Designing a minibinder for a bacterial CARDB domain-containing protein

Target sequence: MASGILGQSAPSASSNTTVYTVPSSILAVVNVMVINRSGSNPVNVRIALSGSSSPSTTEWIEYDVTVPPKGVVERTGMALQAGKRVVVYMSTGDTSVTVTGLEQSA

Starting binder: MSPREQMEAAKEEMMKMFDDDPDEDAYFVDDNGNMIQIGGGEDATPAQKKEHLRQLLQRRVERTLAKFEKMRAAQ

Predicted structure:
């Protein structure tokens, strides 16, 4: 894993994927970037910050935001406590998700 | 590695994730939902698009470092 990359995934369509979980005793500042690799198809993207791999309704911070072909959606500068997960859901399988950031002892 | 070095490395990895497709119309959807066209508009060369992307990512590096330091100082 490269420094400053906390998690990466190419999620399957129509399922929840956990990209990064904050380790025990860690406070993290994270950025989430979703890249739509398709040259022709938009994708609907959901992003959640949750203590579970199955987020509750209130935990989705992006819900079916449309990312155009070759587009990028981001959420940045989020502080997450130990045990919190970045969970994503995509309507297509043509995305790459990267969580970047910094971890500090808490 | 220092926090800055970590974020600069992440930036370079993110730069690699974008294609070398010079004719690609690519958009960045920011935290506020604004669509930002990479290259800043019509007629950008591939080099101009790549430089604009680098600048956008550098802004995220600086914001992340600032937030990280603020959180550390608050402990």
């Amino acid at each position: 894993m490269a420094s400053g990359i906390l998690g990466q995934s190419a999620p399957s369509a129509s399922s929840n994927t956990t990209v990064y979980t904050v380790p025990s005793s860690i406070l993290a500042v994270v950025n989430v970037m979703v890249i739509n690799r398709s040259g022709s198809n938009p994708v609907n993207v959901r992003i959640a910050l949750s203590g579970s791999s199955s987020p509750s309704t209130t935990e989705w911070i992006e819900y079916d935001v449309t990312v155009p072909p070759k587009g990028v959606v981001e959420r940045t500068g989020m502080a997450l406590q130990a045990g919190k997960r970045v969970v994503v859901y995509m309507s297509t399988g043509d995305t790459s998700v990267t969580v970047t950031g910094l971890e500090q002892s808490a | 590695m220092s926090p800055r070095e970590q974020m600069e490395a992440a930036k370079e990895e993110m730069m690699k994730m974008f294609d070398d497709d010079p004719d690609e119309d690519a958009y960045f959807v920011d935290d506020n939902g604004n669509m930002i066209q990479i290259g800043g508009g019509e007629d950008a060369t591939p080099a101009q698009k790549k430089e604009h992307l680098r600048q956008l990512l550098q802004r995220r590096v600086e914001r992340t470092l600032a937030k990280f330091e603020k959180m550390r100082a608050a402990q």

All structures and binding effects here are computed rather than measured, and the predictions may be mistaken.

1. Gain, loss or no change from M17Y/F28R? Result: A large predicted loss. In the starting binder, helix 1 residue Met17 lies against target Ile35 and Thr98, while strand 1 residue Phe28 covers target Met33, Val72 and Glu74. The variant cannot be placed reliably, so its contacts are unknown. A rigid ring or a positive charge may suit this largely nonpolar patch poorly, but the mutations are not separated.

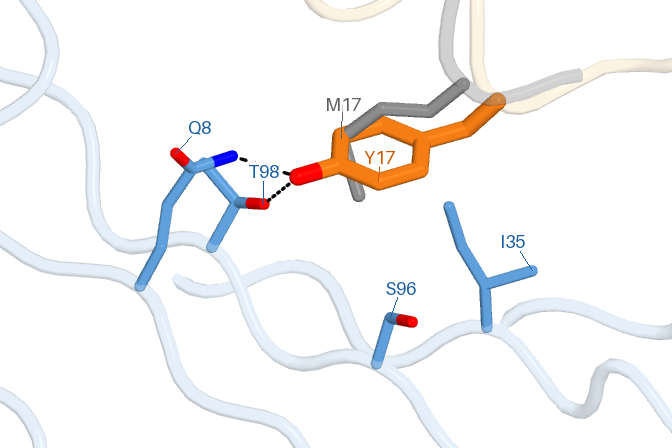
M17Y near target Gln8, Ile35, Ser96 and Thr98, with the old side chain gray, the new one orange and target residues blue. The close-ups each come from a single predicted structure, whose polar contacts are dashed; the text follows the consensus of the predictions, so the two can differ.

2. Would the E13Q/Q75D variant bind the target less well than the current lead, still the starting binder? Result: Yes, it is predicted to bind less well. Binder Glu13, in helix 1, rests on target Ile5, and the binder's terminal Gln75 hydrogen-bonds to target Gln104. Both replacements only graze those partners, and the shorter Asp75 may lack the reach for that bond. A new salt bridge from binder Asp21 to target Lys70 apparently does not compensate.

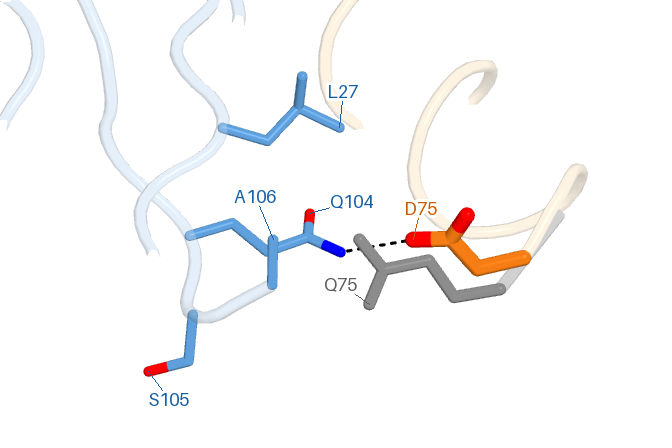
Q75D with target Leu27, Gln104, Ser105 and Ala106.

3. Consider F28Y. Does it raise, lower or preserve binding to the target? Result: It lowers predicted binding. With its added hydroxyl, binder Tyr28 hydrogen-bonds to target Glu74 and stays on Val72, but leaves Met33. Binder Val29 and Asp31 also lose hydrogen bonds to the backbone of target Glu74 and Thr76, respectively. The loosened strand pairing probably costs more than the new bond returns.

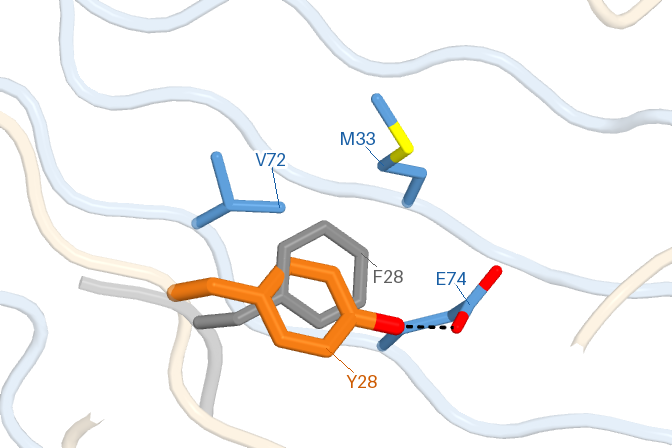
F28Y with target Met33, Val72 and Glu74.

4. Gain, loss or no change from A26E/K67M? Result: Essentially no predicted change, and the current lead stays. Binder loop position 26 only brushes target Lys70 as either Ala or Glu, so the opposite charges form no salt bridge. In helix 2, binder Lys67 contacts target Gly77, whereas the nonpolar Met67 settles on target Val29, seemingly an even trade.

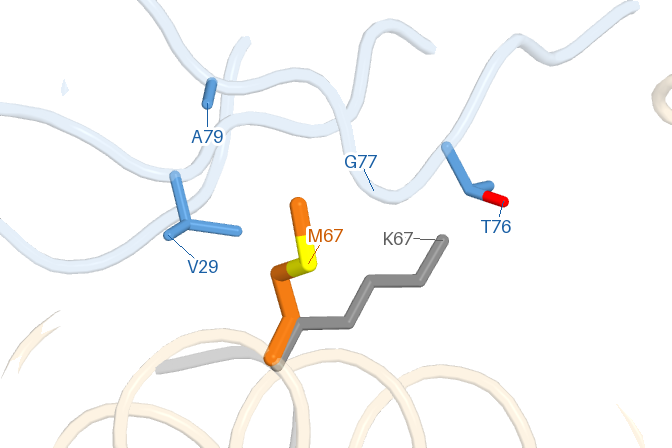
K67M with target Val29, Thr76, Gly77 and Ala79.

5. Would the F28Y/D31Y variant bind less well than the current lead? Result: Yes, less well by prediction. Binder Asp31, in the loop after strand 1, forms a salt bridge with target Arg75 and hydrogen-bonds to Thr76. The bulky, neutral Tyr31 merely leans on Arg75, and binder Tyr28 retains only target Glu74. Losing that polar anchor looks costly, but F28Y already lowers the prediction alone, so the share due to D31Y is unclear.

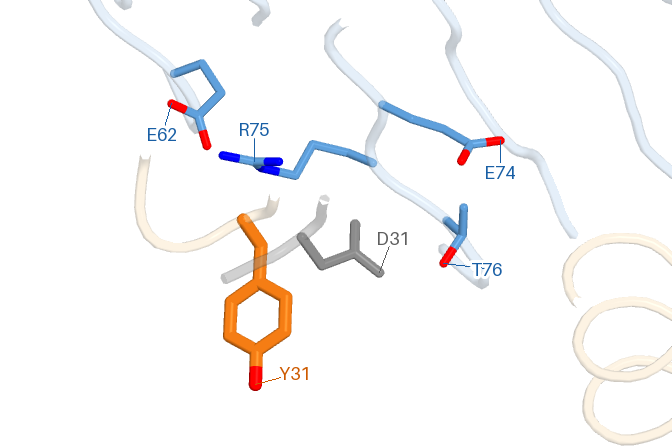
D31Y with target Glu62, Glu74, Arg75 and Thr76.

6. Consider M17Q. Does it raise, lower or preserve binding? Result: It lowers it in the model. Binder Met17 sits firmly against target Ile35 and Thr98, but Gln17 only skims these and nearby Gln8 and Ser96. The side chains are similar in length, which suggests that this spot prefers a nonpolar thioether to a polar amide.

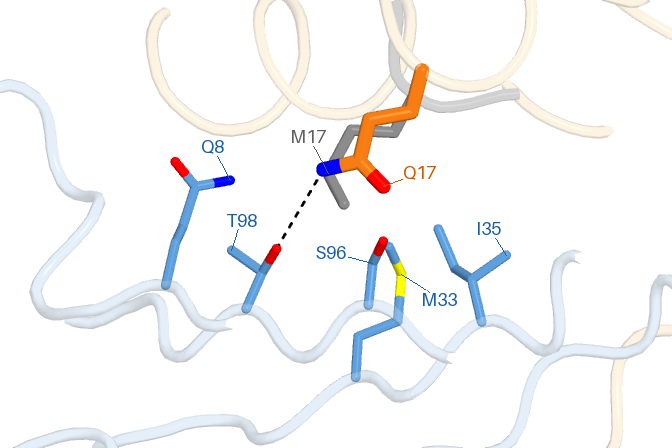
M17Q with target Gln8, Met33, Ile35, Ser96 and Thr98.

7. Gain, loss or no change from Q6L? Result: A large computed loss. Binder Gln6, early in helix 1, lies against target Leu102, and the variant yields no dependable model of the complex. Leucine would seem a natural neighbor for another leucine, and the contacts do not explain the result.

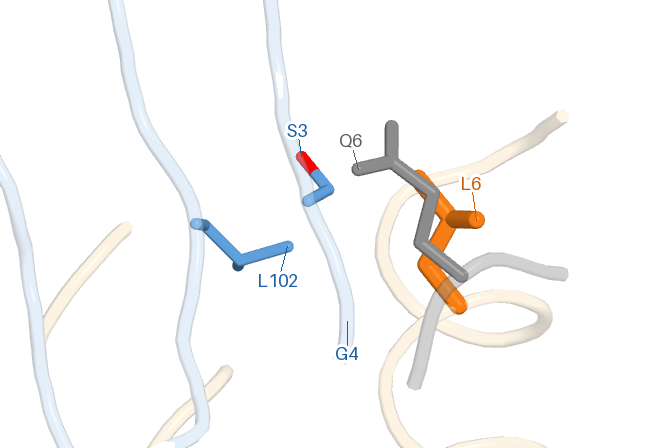
Q6L with target Ser3, Gly4 and Leu102.

8. Would the V29I variant bind less well than the current lead? Result: No, it is predicted to bind far better and becomes the current lead. Binder Val29 pairs with the target strand through backbone hydrogen bonds to Val72 and Glu74, while its side chain meets Val73. Ile29 keeps all of this and also reaches target Val67. Isoleucine shares valine's strand-friendly branching, and its extra carbon probably fills the nonpolar space better, even though binder Tyr27 loses touch with target Pro68.

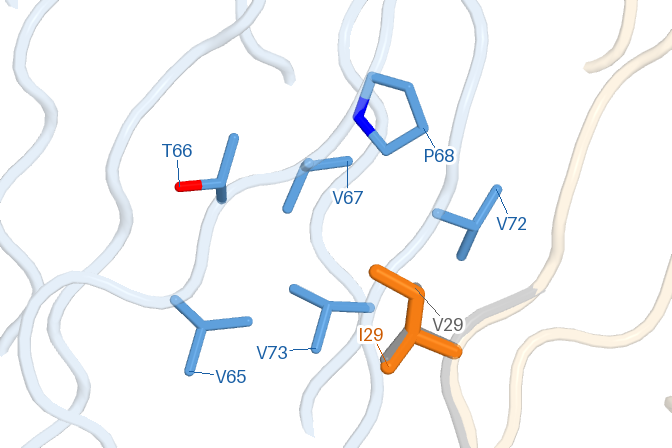
V29I with target Val65, Thr66, Val67, Pro68, Val72 and Val73.

9. Consider A10Y/D31E. Does it raise, lower or preserve binding? Result: It lowers predicted binding sharply. Binder Ala10 holds helix 1 close to target Gly4 and Thr100, where a tyrosine ring may not fit. Glu31 keeps the charge of binder Asp31, but its extra length could upset the bonds to target Arg75 and Thr76, near the like-charged Glu74. With no trustworthy structure for the variant, neither idea can be checked.

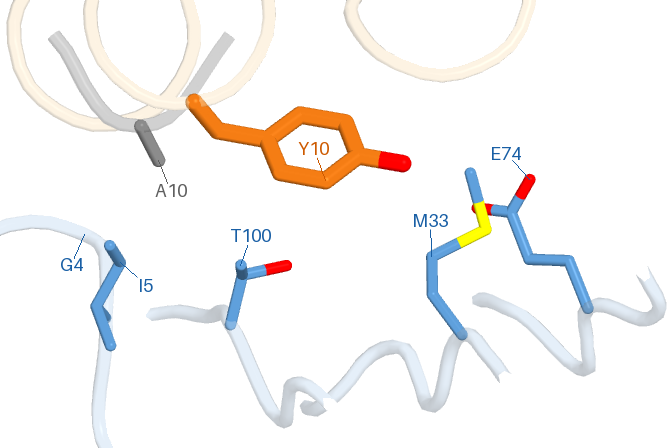
A10Y with target Gly4, Ile5, Met33, Glu74 and Thr100.

10. Gain, loss or no change from Q37K/R72Q? Result: A predicted gain, and both mutations enter the current lead. Binder position 37, in strand 2, has no lasting contact with the target before or after. Binder position 72, in helix 2, only grazes target Gln104 as either Arg or Gln. The contacts do not account for the gain, and neither mutation can be credited alone.

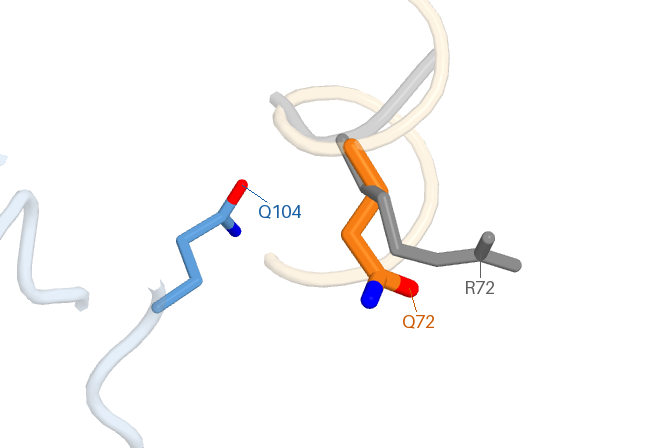
R72Q with target Gln104.

11. Would the Q6T/Q75T variant bind less well than the current lead? Result: Yes, its computed binding is weaker. Binder Gln6 now touches target Ser3 and Leu102, and Thr6 keeps only Leu102. Binder Gln75 hydrogen-bonds to target Gln104 and the backbone of Ser105, whereas Thr75 makes only glancing contact with Leu27 and Gln104. Threonine may be too short at either site or both.

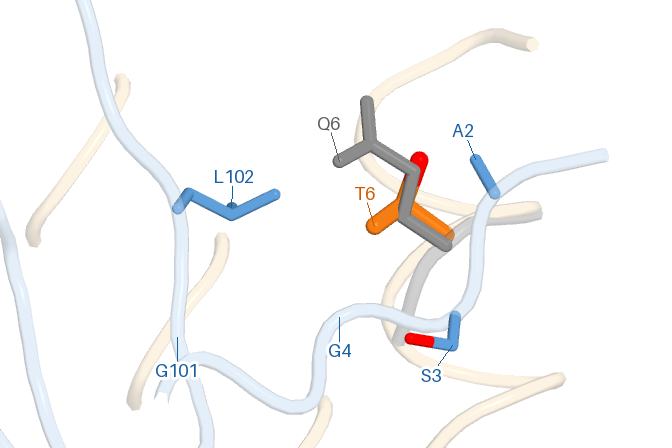
Q6T with target Ala2, Ser3, Gly4, Gly101 and Leu102.

12. Consider D30N/Q72K. Does it raise, lower or preserve binding? Result: It roughly preserves predicted binding, and neither mutation is kept. Binder position 30, in strand 1, hardly meets target Glu74 with or without its negative charge. Binder Lys72 lies more fully against target Gln104 than Gln72 does, but an added contact at this edge seems to count for little.

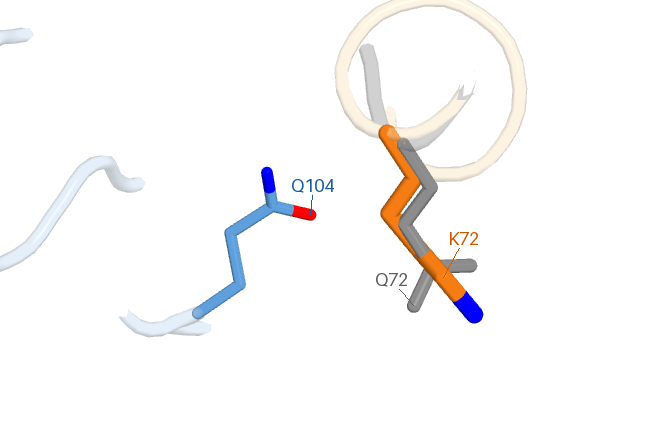
Q72K with target Gln104.

13. Gain, loss or no change from D20P? Result: A predicted loss. Neither Asp nor Pro at this binder loop position stays in contact with the target. Nearby, however, binder Phe18 leaves target Val72, and binder Phe28 leaves target Met33. Proline restricts the backbone and may reshape the loop between these rings, a cost that new contacts at target Val65 and Thr76 apparently fail to offset.

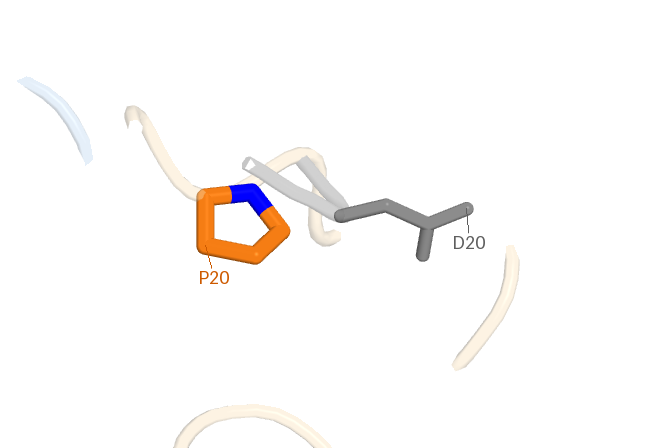
D20P, with the old binder laid onto the new pose and no target residue close enough to be drawn.

14. Would the A10R/E13I variant bind less well than the current lead? Result: Yes, far less well by prediction. In helix 1, binder Ala10 fits against target Gly4 and Thr100, and binder Glu13 against target Ala2 and Ile5. The variant finds no convincing placement. As in round 9, a large residue at position 10 may crowd the helix off the target, though both rounds include a second mutation.

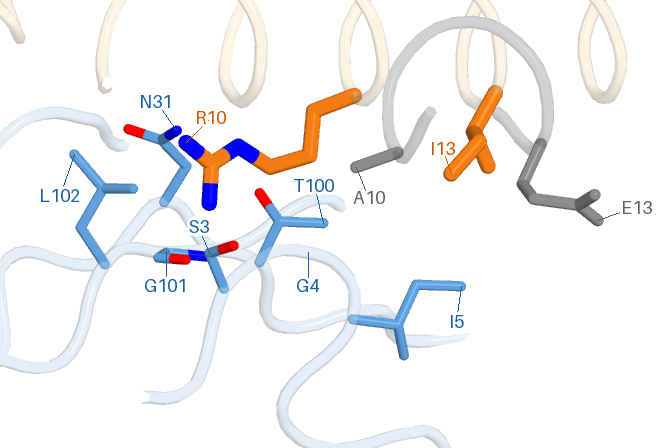
A10R/E13I with target Ser3, Gly4, Ile5, Asn31, Thr100, Gly101 and Leu102.

15. Consider Q6L/R60M. Does it raise, lower or preserve binding? Result: It raises predicted binding, and the pair joins the current lead. Binder Leu6 keeps the contacts of Gln6 with target Ser3 and Leu102. In helix 2, binder Arg60 gives up its salt bridge with target Glu74, and the uncharged Met60 nestles against target Asn31 and Thr76. Binder Arg63 gains target Thr76 and Gly77, while binder Phe18 picks up target Met33 as binder Phe28 and Leu57 release it. This repacking may outweigh the lost bridge. Q6L alone fares very poorly in round 7, so its effect may depend on the surrounding sequence, and R60M is not tested alone.

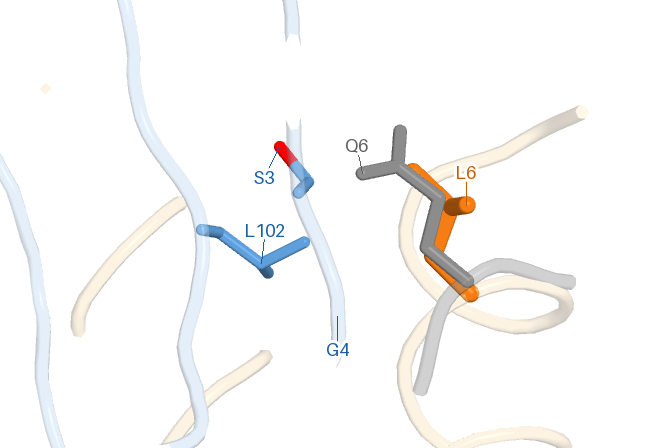
Q6L with target Ser3, Gly4 and Leu102.

16. Gain, loss or no change from F28Y on the current lead? Result: No real change is predicted, and Phe28 stays. Binder Tyr28 keeps the ring's contacts with target Val72 and Glu74 and adds a hydrogen bond to Glu74. Unlike in round 3, the ring has no contact with target Met33 to lose and the backbone bonds survive, which may be why the hydroxyl is now tolerated.

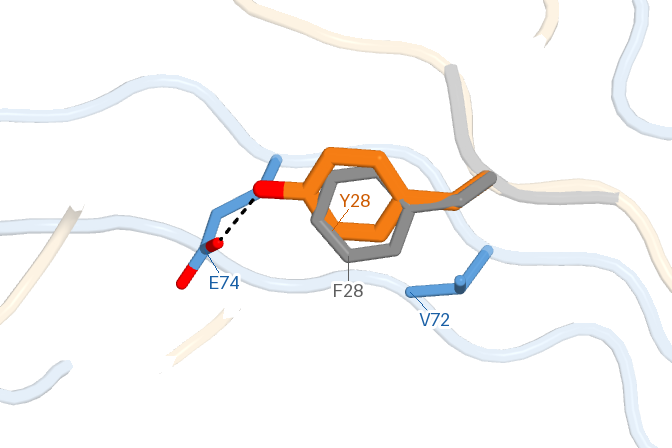
F28Y with target Val72 and Glu74.

17. Would the T64W/K67T variant bind less well than the current lead? Result: Yes, it is expected to bind far less well. Binder Thr64, in helix 2, hydrogen-bonds to target Asn31 and touches target Val29 and Leu102. Trp64 loses that bond, bonds instead to the backbone of target Val29 and spreads onto Val30 and Gly101. Binder Thr67 keeps the contact of Lys67 with target Val29 and adds a bond to the backbone of Gly77. Meanwhile, binder Met7, Ala10 and Glu13 lose target Leu102, Gly4 and Ile5, respectively. The large indole may be displacing helix 1, although the two mutations are not separated.

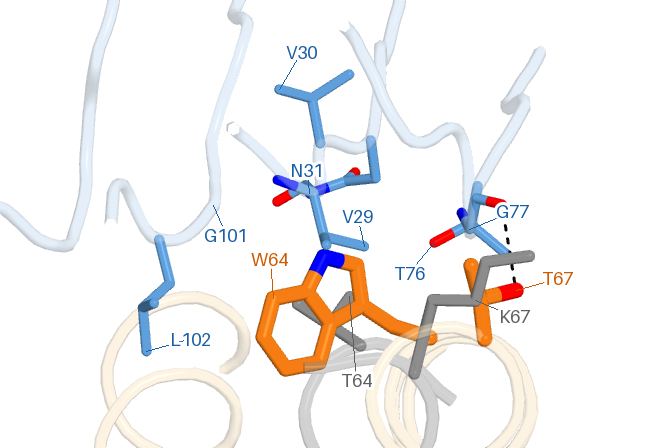
T64W/K67T with target Val29, Val30, Asn31, Thr76, Gly77, Gly101 and Leu102.

The best design overall comes from round 15 and carries Q6L/V29I/Q37K/R60M/R72Q. It is predicted to bind far better than the starting binder, with a confidently modelled interface.

Final binder: MSPRELMEAAKEEMMKMFDDDPDEDAYFIDDNGNMIKIGGGEDATPAQKKEHLRQLLQRMVERTLAKFEKMQAAQ

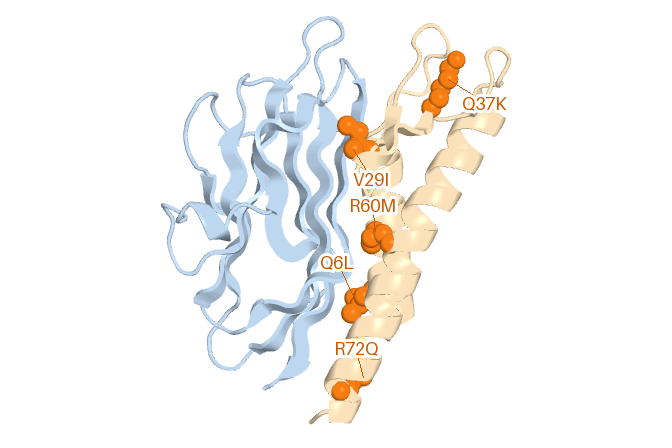
The whole final complex, with the target pale blue, the binder pale orange and the side chains that differ from the start as orange spheres.

For this target, the predictions favor a binder strand whose positions 27 and 29 pair with the backbone of target Val72 and Glu74. The clearest single gain is isoleucine at binder position 29, against target Val67 and Val73. Beside it, they favor phenylalanine at 28, with tyrosine at best its equal, and aspartate at 31, next to target Arg75 and Thr76.

Along the binder's first helix and the following loop, the predictions favor a small Ala10 against target Gly4 and Thr100, and nonpolar Met7, Met14, Met17 and Phe18 across target Leu102, Met33 and Ile35. Of these, only Met17 is tested alone. On the second helix, the best model has Met60 and a compact Thr64 at target Asn31, Phe68 and Met71 over target Val29, and a terminal Gln75 long enough to bond with target Gln104 and Ser105. Binder Leu6 and Met60 are supported only as a pair, as are Lys37 and Gln72.

The predictions disfavor glutamine at binder position 17 and proline at 20. With less certainty, because the mutations come in pairs, they also disfavor bulk at 10 or 64, arginine at 28, replacement of Asp31 and shorter side chains at 75. Extra contacts appear to be worth little when they come at the expense of the strand pairing or the close fit of the first helix.